The starting design is a 94-residue minibinder against the addiction module toxin RelE from Pseudomonadota. All structures and outcomes here are computed predictions; no binding was measured.

Target sequence: MTYSLRIRIEAEQDLSEAYHYYQDCRAGLGDEFLLCIEATLATITRQPSLYISVHRNVHRALIHRFPFGVFYFVEDDHIIVVAVMHMRRSPQFWRERVN

Starting design: NNAPNETDWRVVLASLGARGMVQLLREAARLLREAGEAGDEEAARRLRRRLRRRYRAAVRLTIHAYETAVRAGNFDFAEQLIDVFEEAVEIYNQ

The binder pairs with a target strand through backbone hydrogen bonds from its Asn5, Thr7 and Trp9 to target Ile9, Ile7 and Leu5, respectively. Its first helix lays Trp9, Val12, Leu13 and Leu16 against a largely hydrophobic surface formed by that strand and the target's helices. Each trial modifies the template, the best design so far, which is initially the starting design.

## Trial 1: p.Val12His

Binder Val12 rests against target Ile7 and Glu12. After p.Val12His, the binder is predicted to hold the target more loosely than the template does. The variant cannot be placed reliably, possibly because the larger, polar ring does not fit the space valine fills.

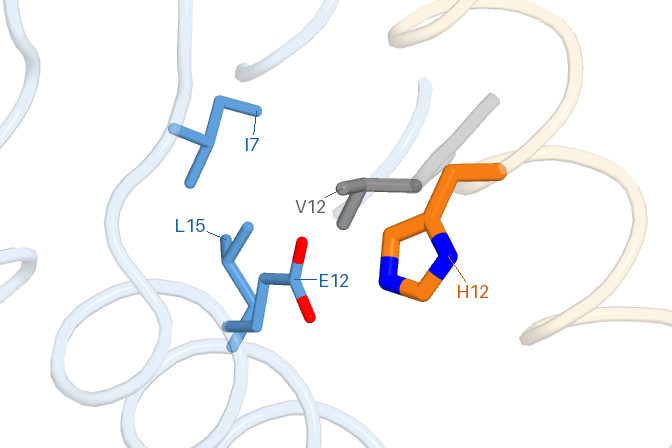
The p.Val12His site with target Ile7, Glu12 and Leu15, showing the old side chain in gray, the new in orange and target residues in blue. These views use one predicted model apiece and draw its polar contacts as dashes; the description keeps to bonds found in a majority of the models.

## Trial 2: p.Asp8Val and p.Gly20Val

Binder Asp8 grazes target Leu5 and Arg6, and binder Gly20 just reaches target Tyr19. With valine at both positions, the target is expected to find the binder a looser partner. No dependable binding arrangement emerges. Crowding near Tyr19 is plausible, but neither substitution is tested alone.

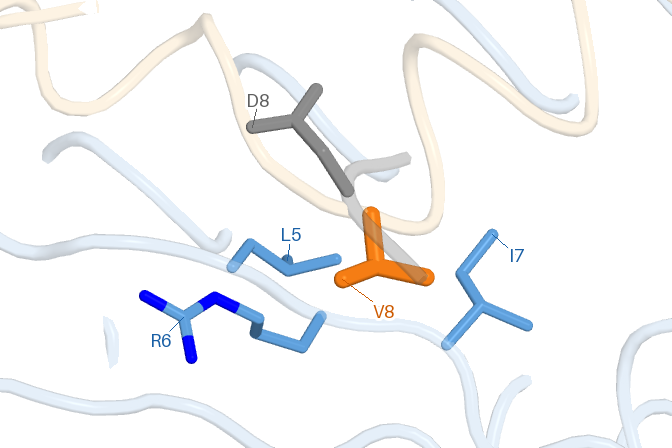
The p.Asp8Val site, laid onto the template's pose, with target Leu5, Arg6 and Ile7.

## Trial 3: p.Val12Ile

Isoleucine replaces binder Val12, which contacts target Ile7 and Glu12. Predicted binding moves downward, and the binder's placement becomes uncertain. Since both histidine and the hydrophobic isoleucine fall short, size seems to be the constraint.

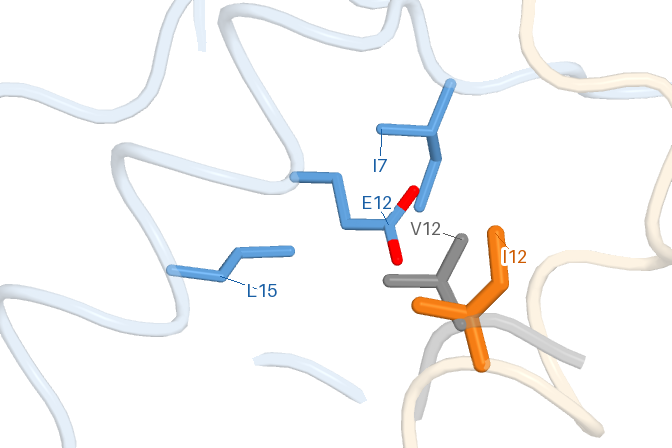
The p.Val12Ile site with target Ile7, Glu12 and Leu15.

## Trial 4: p.Gly17Ala

Binder Gly17, in the first helix, lightly touches target Leu34. Modelled engagement of the target intensifies with p.Gly17Ala, and this variant becomes the template. Contact with Leu34 stays marginal, while binder Asn2 loses its hydrogen bond and packing with target Arg6. The contacts do not explain the gain; alanine may stabilize the helix.

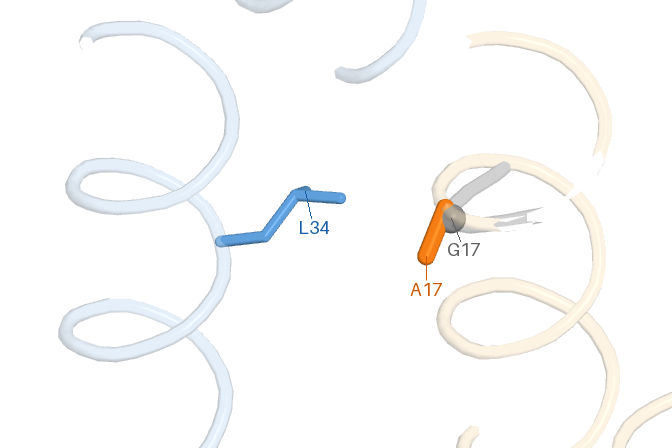
The p.Gly17Ala site with target Leu34.

## Trial 5: p.Met21Ala and p.Ala57Arg

Binder Met21 brushes target Tyr19, while Ala57, in the binder's second helix, has no stable target contact. The variant is predicted to perform better than the template, and both substitutions are carried forward. Ala21 still brushes Tyr19, and Arg57 forms a salt bridge with target Asp31. That charge pair is a plausible contributor, although its effect is not isolated.

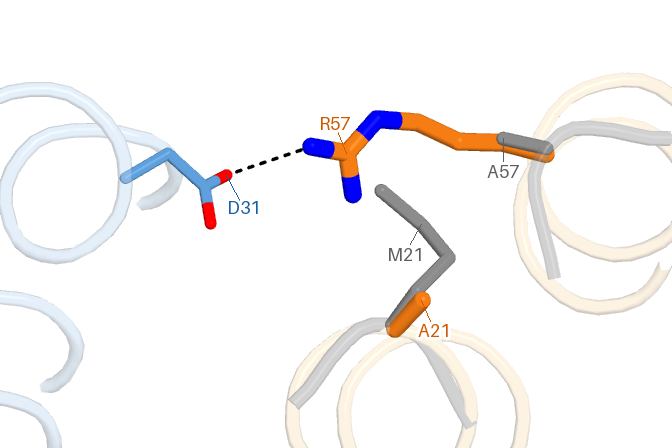
The p.Ala57Arg and p.Met21Ala sites with target Asp31.

## Trial 6: p.Asp8Glu and p.Arg54Lys

Binder Asp8 sits at the margin of target Leu5 and Arg6, and binder Arg54 grazes Ala27 in a target loop. The computed outcome for binding is a large decline. Glu8 keeps the marginal contacts, Lys54 has no lasting one, and binder Glu6 loses the salt bridge it makes with target Arg6 in the template. That indirect loss may explain why a charge-preserving pair costs so much.

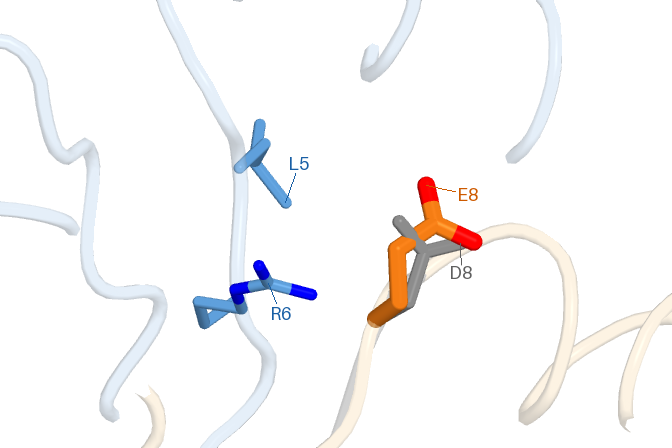
The p.Asp8Glu site with target Leu5 and Arg6.

## Trial 7: p.Asn2Glu

Asn2, in the binder's opening loop, now only skims target Arg6. After p.Asn2Glu, the binder is predicted to hold on about as tightly as the template, which is retained. Glu2 finds no steady partner, suggesting that this position contributes little.

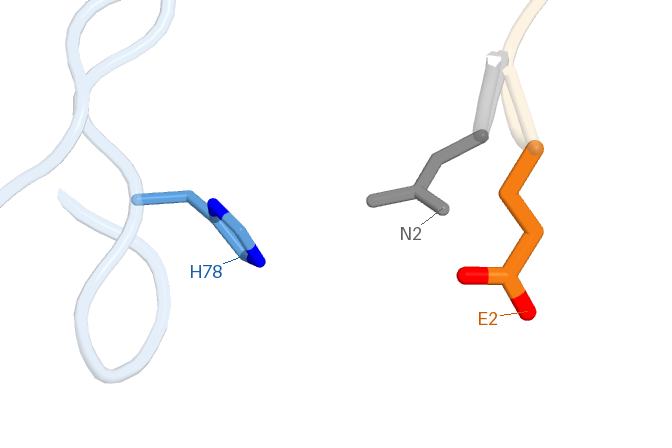
The p.Asn2Glu site with target His78.

## Trial 8: p.Gln23Glu

Binder Gln23 hydrogen-bonds to target His20 in the starting design but scarcely reaches it in the template. With p.Gln23Glu, the target is expected to find the binder a tighter partner, and the substitution is kept. Glu23 makes a hydrogen bond to His20, probably because a carboxylate is a stronger acceptor than an amide.

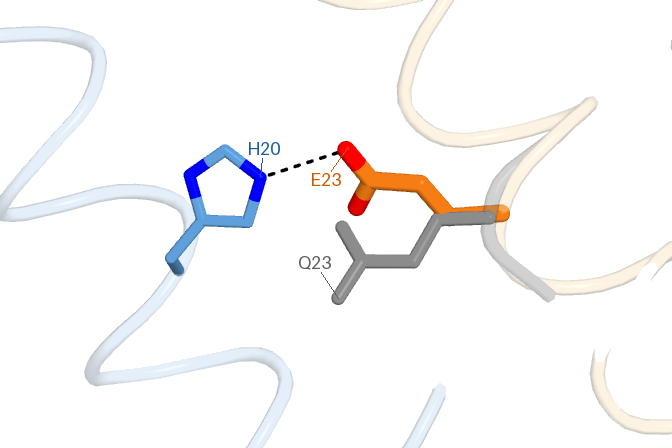
The p.Gln23Glu site with target His20.

## Trial 9: p.Thr7Tyr

Thr7, in the binder's strand, pairs through its backbone with target Ile7. With tyrosine here, predicted binding shifts downward. The backbone bond survives and Tyr7 leans on target Ile9, while binder Glu6 moves its packing from target Arg6 to Arg8. The bulky ring may disturb the strand's fit more than its added contact repays.

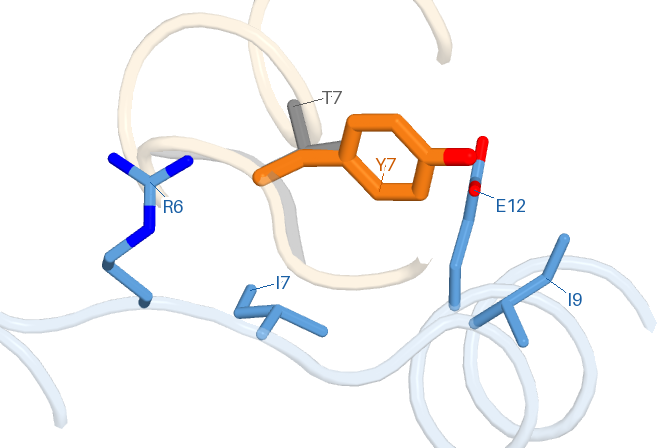
The p.Thr7Tyr site with target Arg6, Ile7, Ile9 and Glu12.

## Trial 10: p.Leu13Pro

Binder Leu13 lies against Ile37 and Glu38 on a target helix. Modelled engagement wanes sharply with p.Leu13Pro, and no reliable complex is obtained. Proline lacks a backbone amide hydrogen and probably distorts the binding helix while also removing leucine's packing.

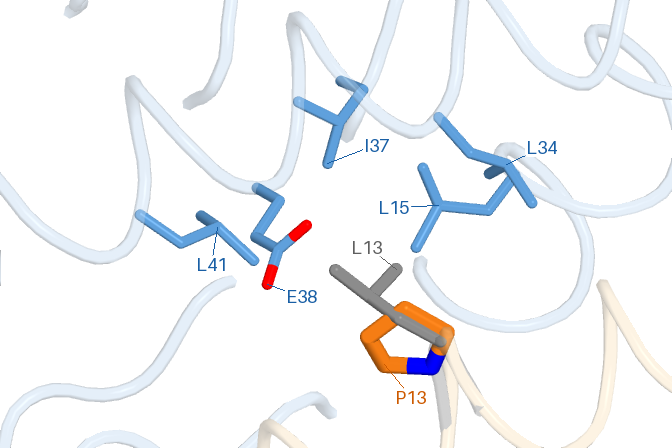
The p.Leu13Pro site, laid onto the template's pose, with target Leu15, Leu34, Ile37, Glu38 and Leu41.

## Trial 11: p.Glu6Trp

Binder Glu6 forms a salt bridge with target Arg6 and nestles against both it and target Ile80. The p.Glu6Trp variant is predicted to perform far worse than the template. Trp6 still lies against Arg6, but the salt bridge and Ile80 contact disappear. Aromatic bulk apparently cannot replace the negative charge.

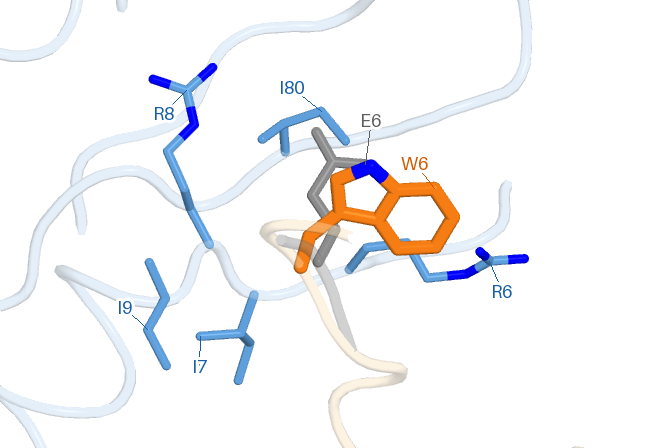
The p.Glu6Trp site with target Arg6, Ile7, Arg8, Ile9 and Ile80.

## Trial 12: p.Thr7Val and p.Leu16Ile

Binder Thr7 bonds to the backbone of target Ile7, and binder Leu16 sits among target Leu15, Ser16, Tyr19 and Leu34. The computed outcome for binding is essentially no change, so the template stands. Val7 and Ile16 preserve these contacts, presumably because each is close in size to the residue it replaces.

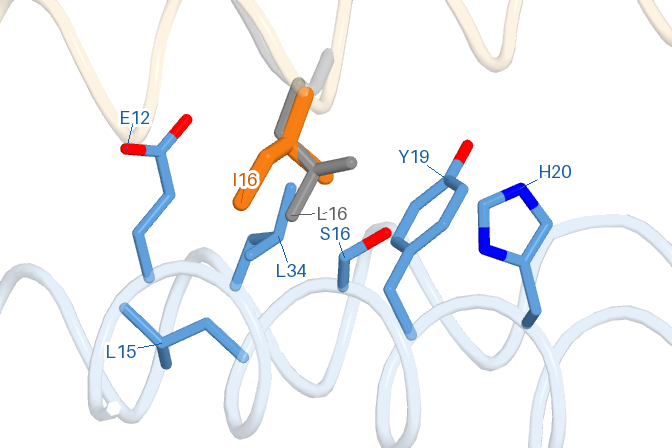
The p.Leu16Ile site with target Glu12, Leu15, Ser16, Tyr19, His20 and Leu34.

## Trial 13: p.Glu67Arg and p.Phe77Glu

Glu67, in the binder's second helix, makes no persistent target contact, and Phe77, in its third, grazes target Glu12. After both substitutions, the binder is predicted to hold the target far more tightly, and it becomes the template. Neither new residue contacts the target steadily, and binder Glu6 loses its packing against target Arg6. The contacts leave the gain unexplained; an effect on the binder's fold or charge distribution is possible, from either substitution or both.

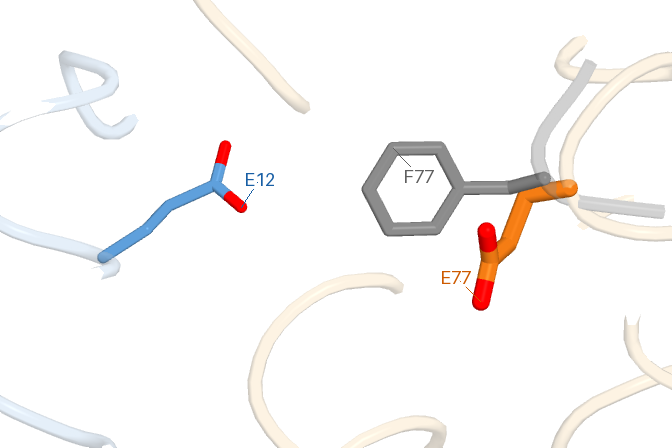
The p.Phe77Glu site with target Glu12.

## Trial 14: p.Thr7Ile and p.Leu16Tyr

Binder Thr7 now hydrogen-bonds to target Glu12 as well as Ile7, while binder Leu16 still contacts target Leu15, Ser16, Tyr19 and Leu34. With both substitutions, the target is expected to find the binder a much looser partner. The binding geometry is unresolved. Tyrosine may overfill the leucine site, and isoleucine lacks threonine's hydroxyl, so either could contribute.

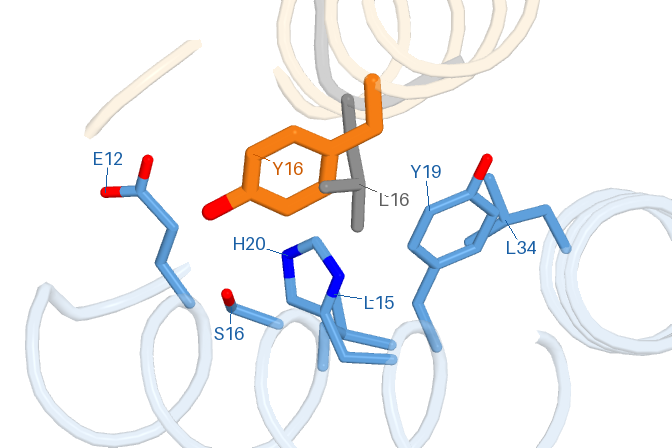
The p.Leu16Tyr site with target Glu12, Leu15, Ser16, Tyr19, His20 and Leu34.

## Trial 15: p.Asn5Asp and p.Leu16Ile

Binder Asn5 rests on target Ile9 and bonds to its backbone; binder Leu16 occupies its site among target Leu15, Ser16, Tyr19 and Leu34. Predicted binding moves in neither direction, and neither substitution is kept. Asp5 retains the backbone bond without the packing, and Ile16 again matches leucine's contacts. The backbone seems to matter most at position 5.

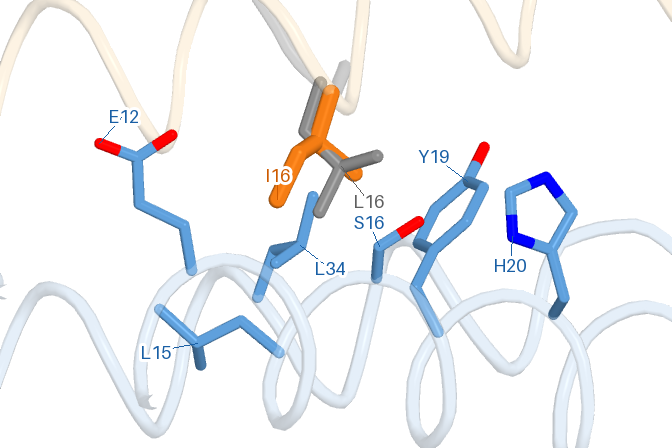
The p.Leu16Ile site with target Glu12, Leu15, Ser16, Tyr19, His20 and Leu34.

## Trial 16: p.Asn5Arg and p.Glu6Asp

Binder Asn5 contacts target Ile9 as before. Binder Glu6 makes a backbone hydrogen bond and a salt bridge with target Arg6 and lies against target Arg8 and Ile80. Modelled engagement by the variant persists about unchanged, and the template stays. Arg5 keeps only the backbone bond. Asp6 trades the Arg8 and Ile80 contacts for packing against Arg6 and preserves both polar interactions, suggesting that charge matters more than length.

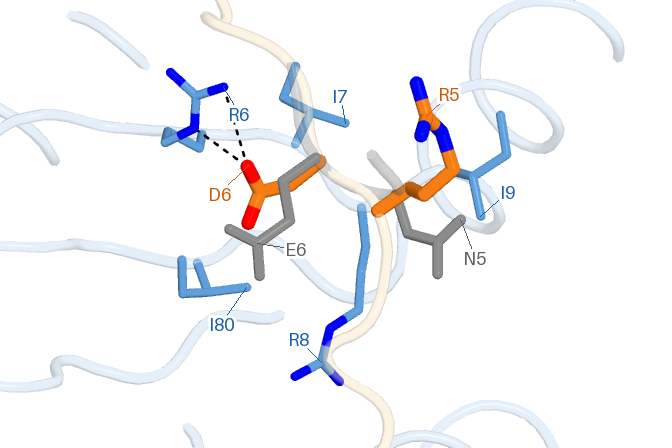
The p.Glu6Asp and p.Asn5Arg sites with target Arg6, Ile7, Arg8, Ile9 and Ile80.

## The final design and what the predictions favor

The best design is the trial 13 variant, carrying p.Gly17Ala, p.Met21Ala, p.Gln23Glu, p.Ala57Arg, p.Glu67Arg and p.Phe77Glu. Its interface is confidently modelled, and its predicted binding is far better than the starting design's.

Final design: NNAPNETDWRVVLASLAARGAVELLREAARLLREAGEAGDEEAARRLRRRLRRRYRRAVRLTIHAYRTAVRAGNFDEAEQLIDVFEEAVEIYNQ

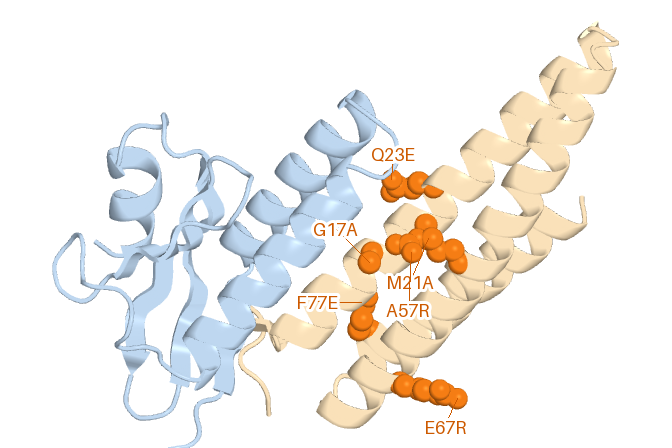
The final complex, with the target pale blue, the binder pale orange and side chains that differ from the start as orange spheres.

The predictions favor backbone pairing with the target strand through binder positions 5, 7 and 9. Position 5 tolerates either charge, position 6 favors an acidic residue facing target Arg6, and position 7 suits compact threonine or valine. In the binder's first helix, they favor valine at 12, leucine at 13, leucine or isoleucine at 16, and alanine over glycine at 17. Binder Trp9 packs broadly against target Leu5, Ile7, Glu38, Leu41 and Ala42, and binder Leu24 meets target Ala27, though neither is varied.

Around this core, the predictions favor binder Glu23 facing target His20. Binder Arg57, which bridges to target Asp31, is supported only together with Ala21, and Arg67 and Glu77 likewise only as a pair. They disfavor larger residues at binder position 12, proline at 13 and aromatic rings at 6 or 7, along with the pairs Val8 with Val20, Glu8 with Lys54, and Ile7 with Tyr16.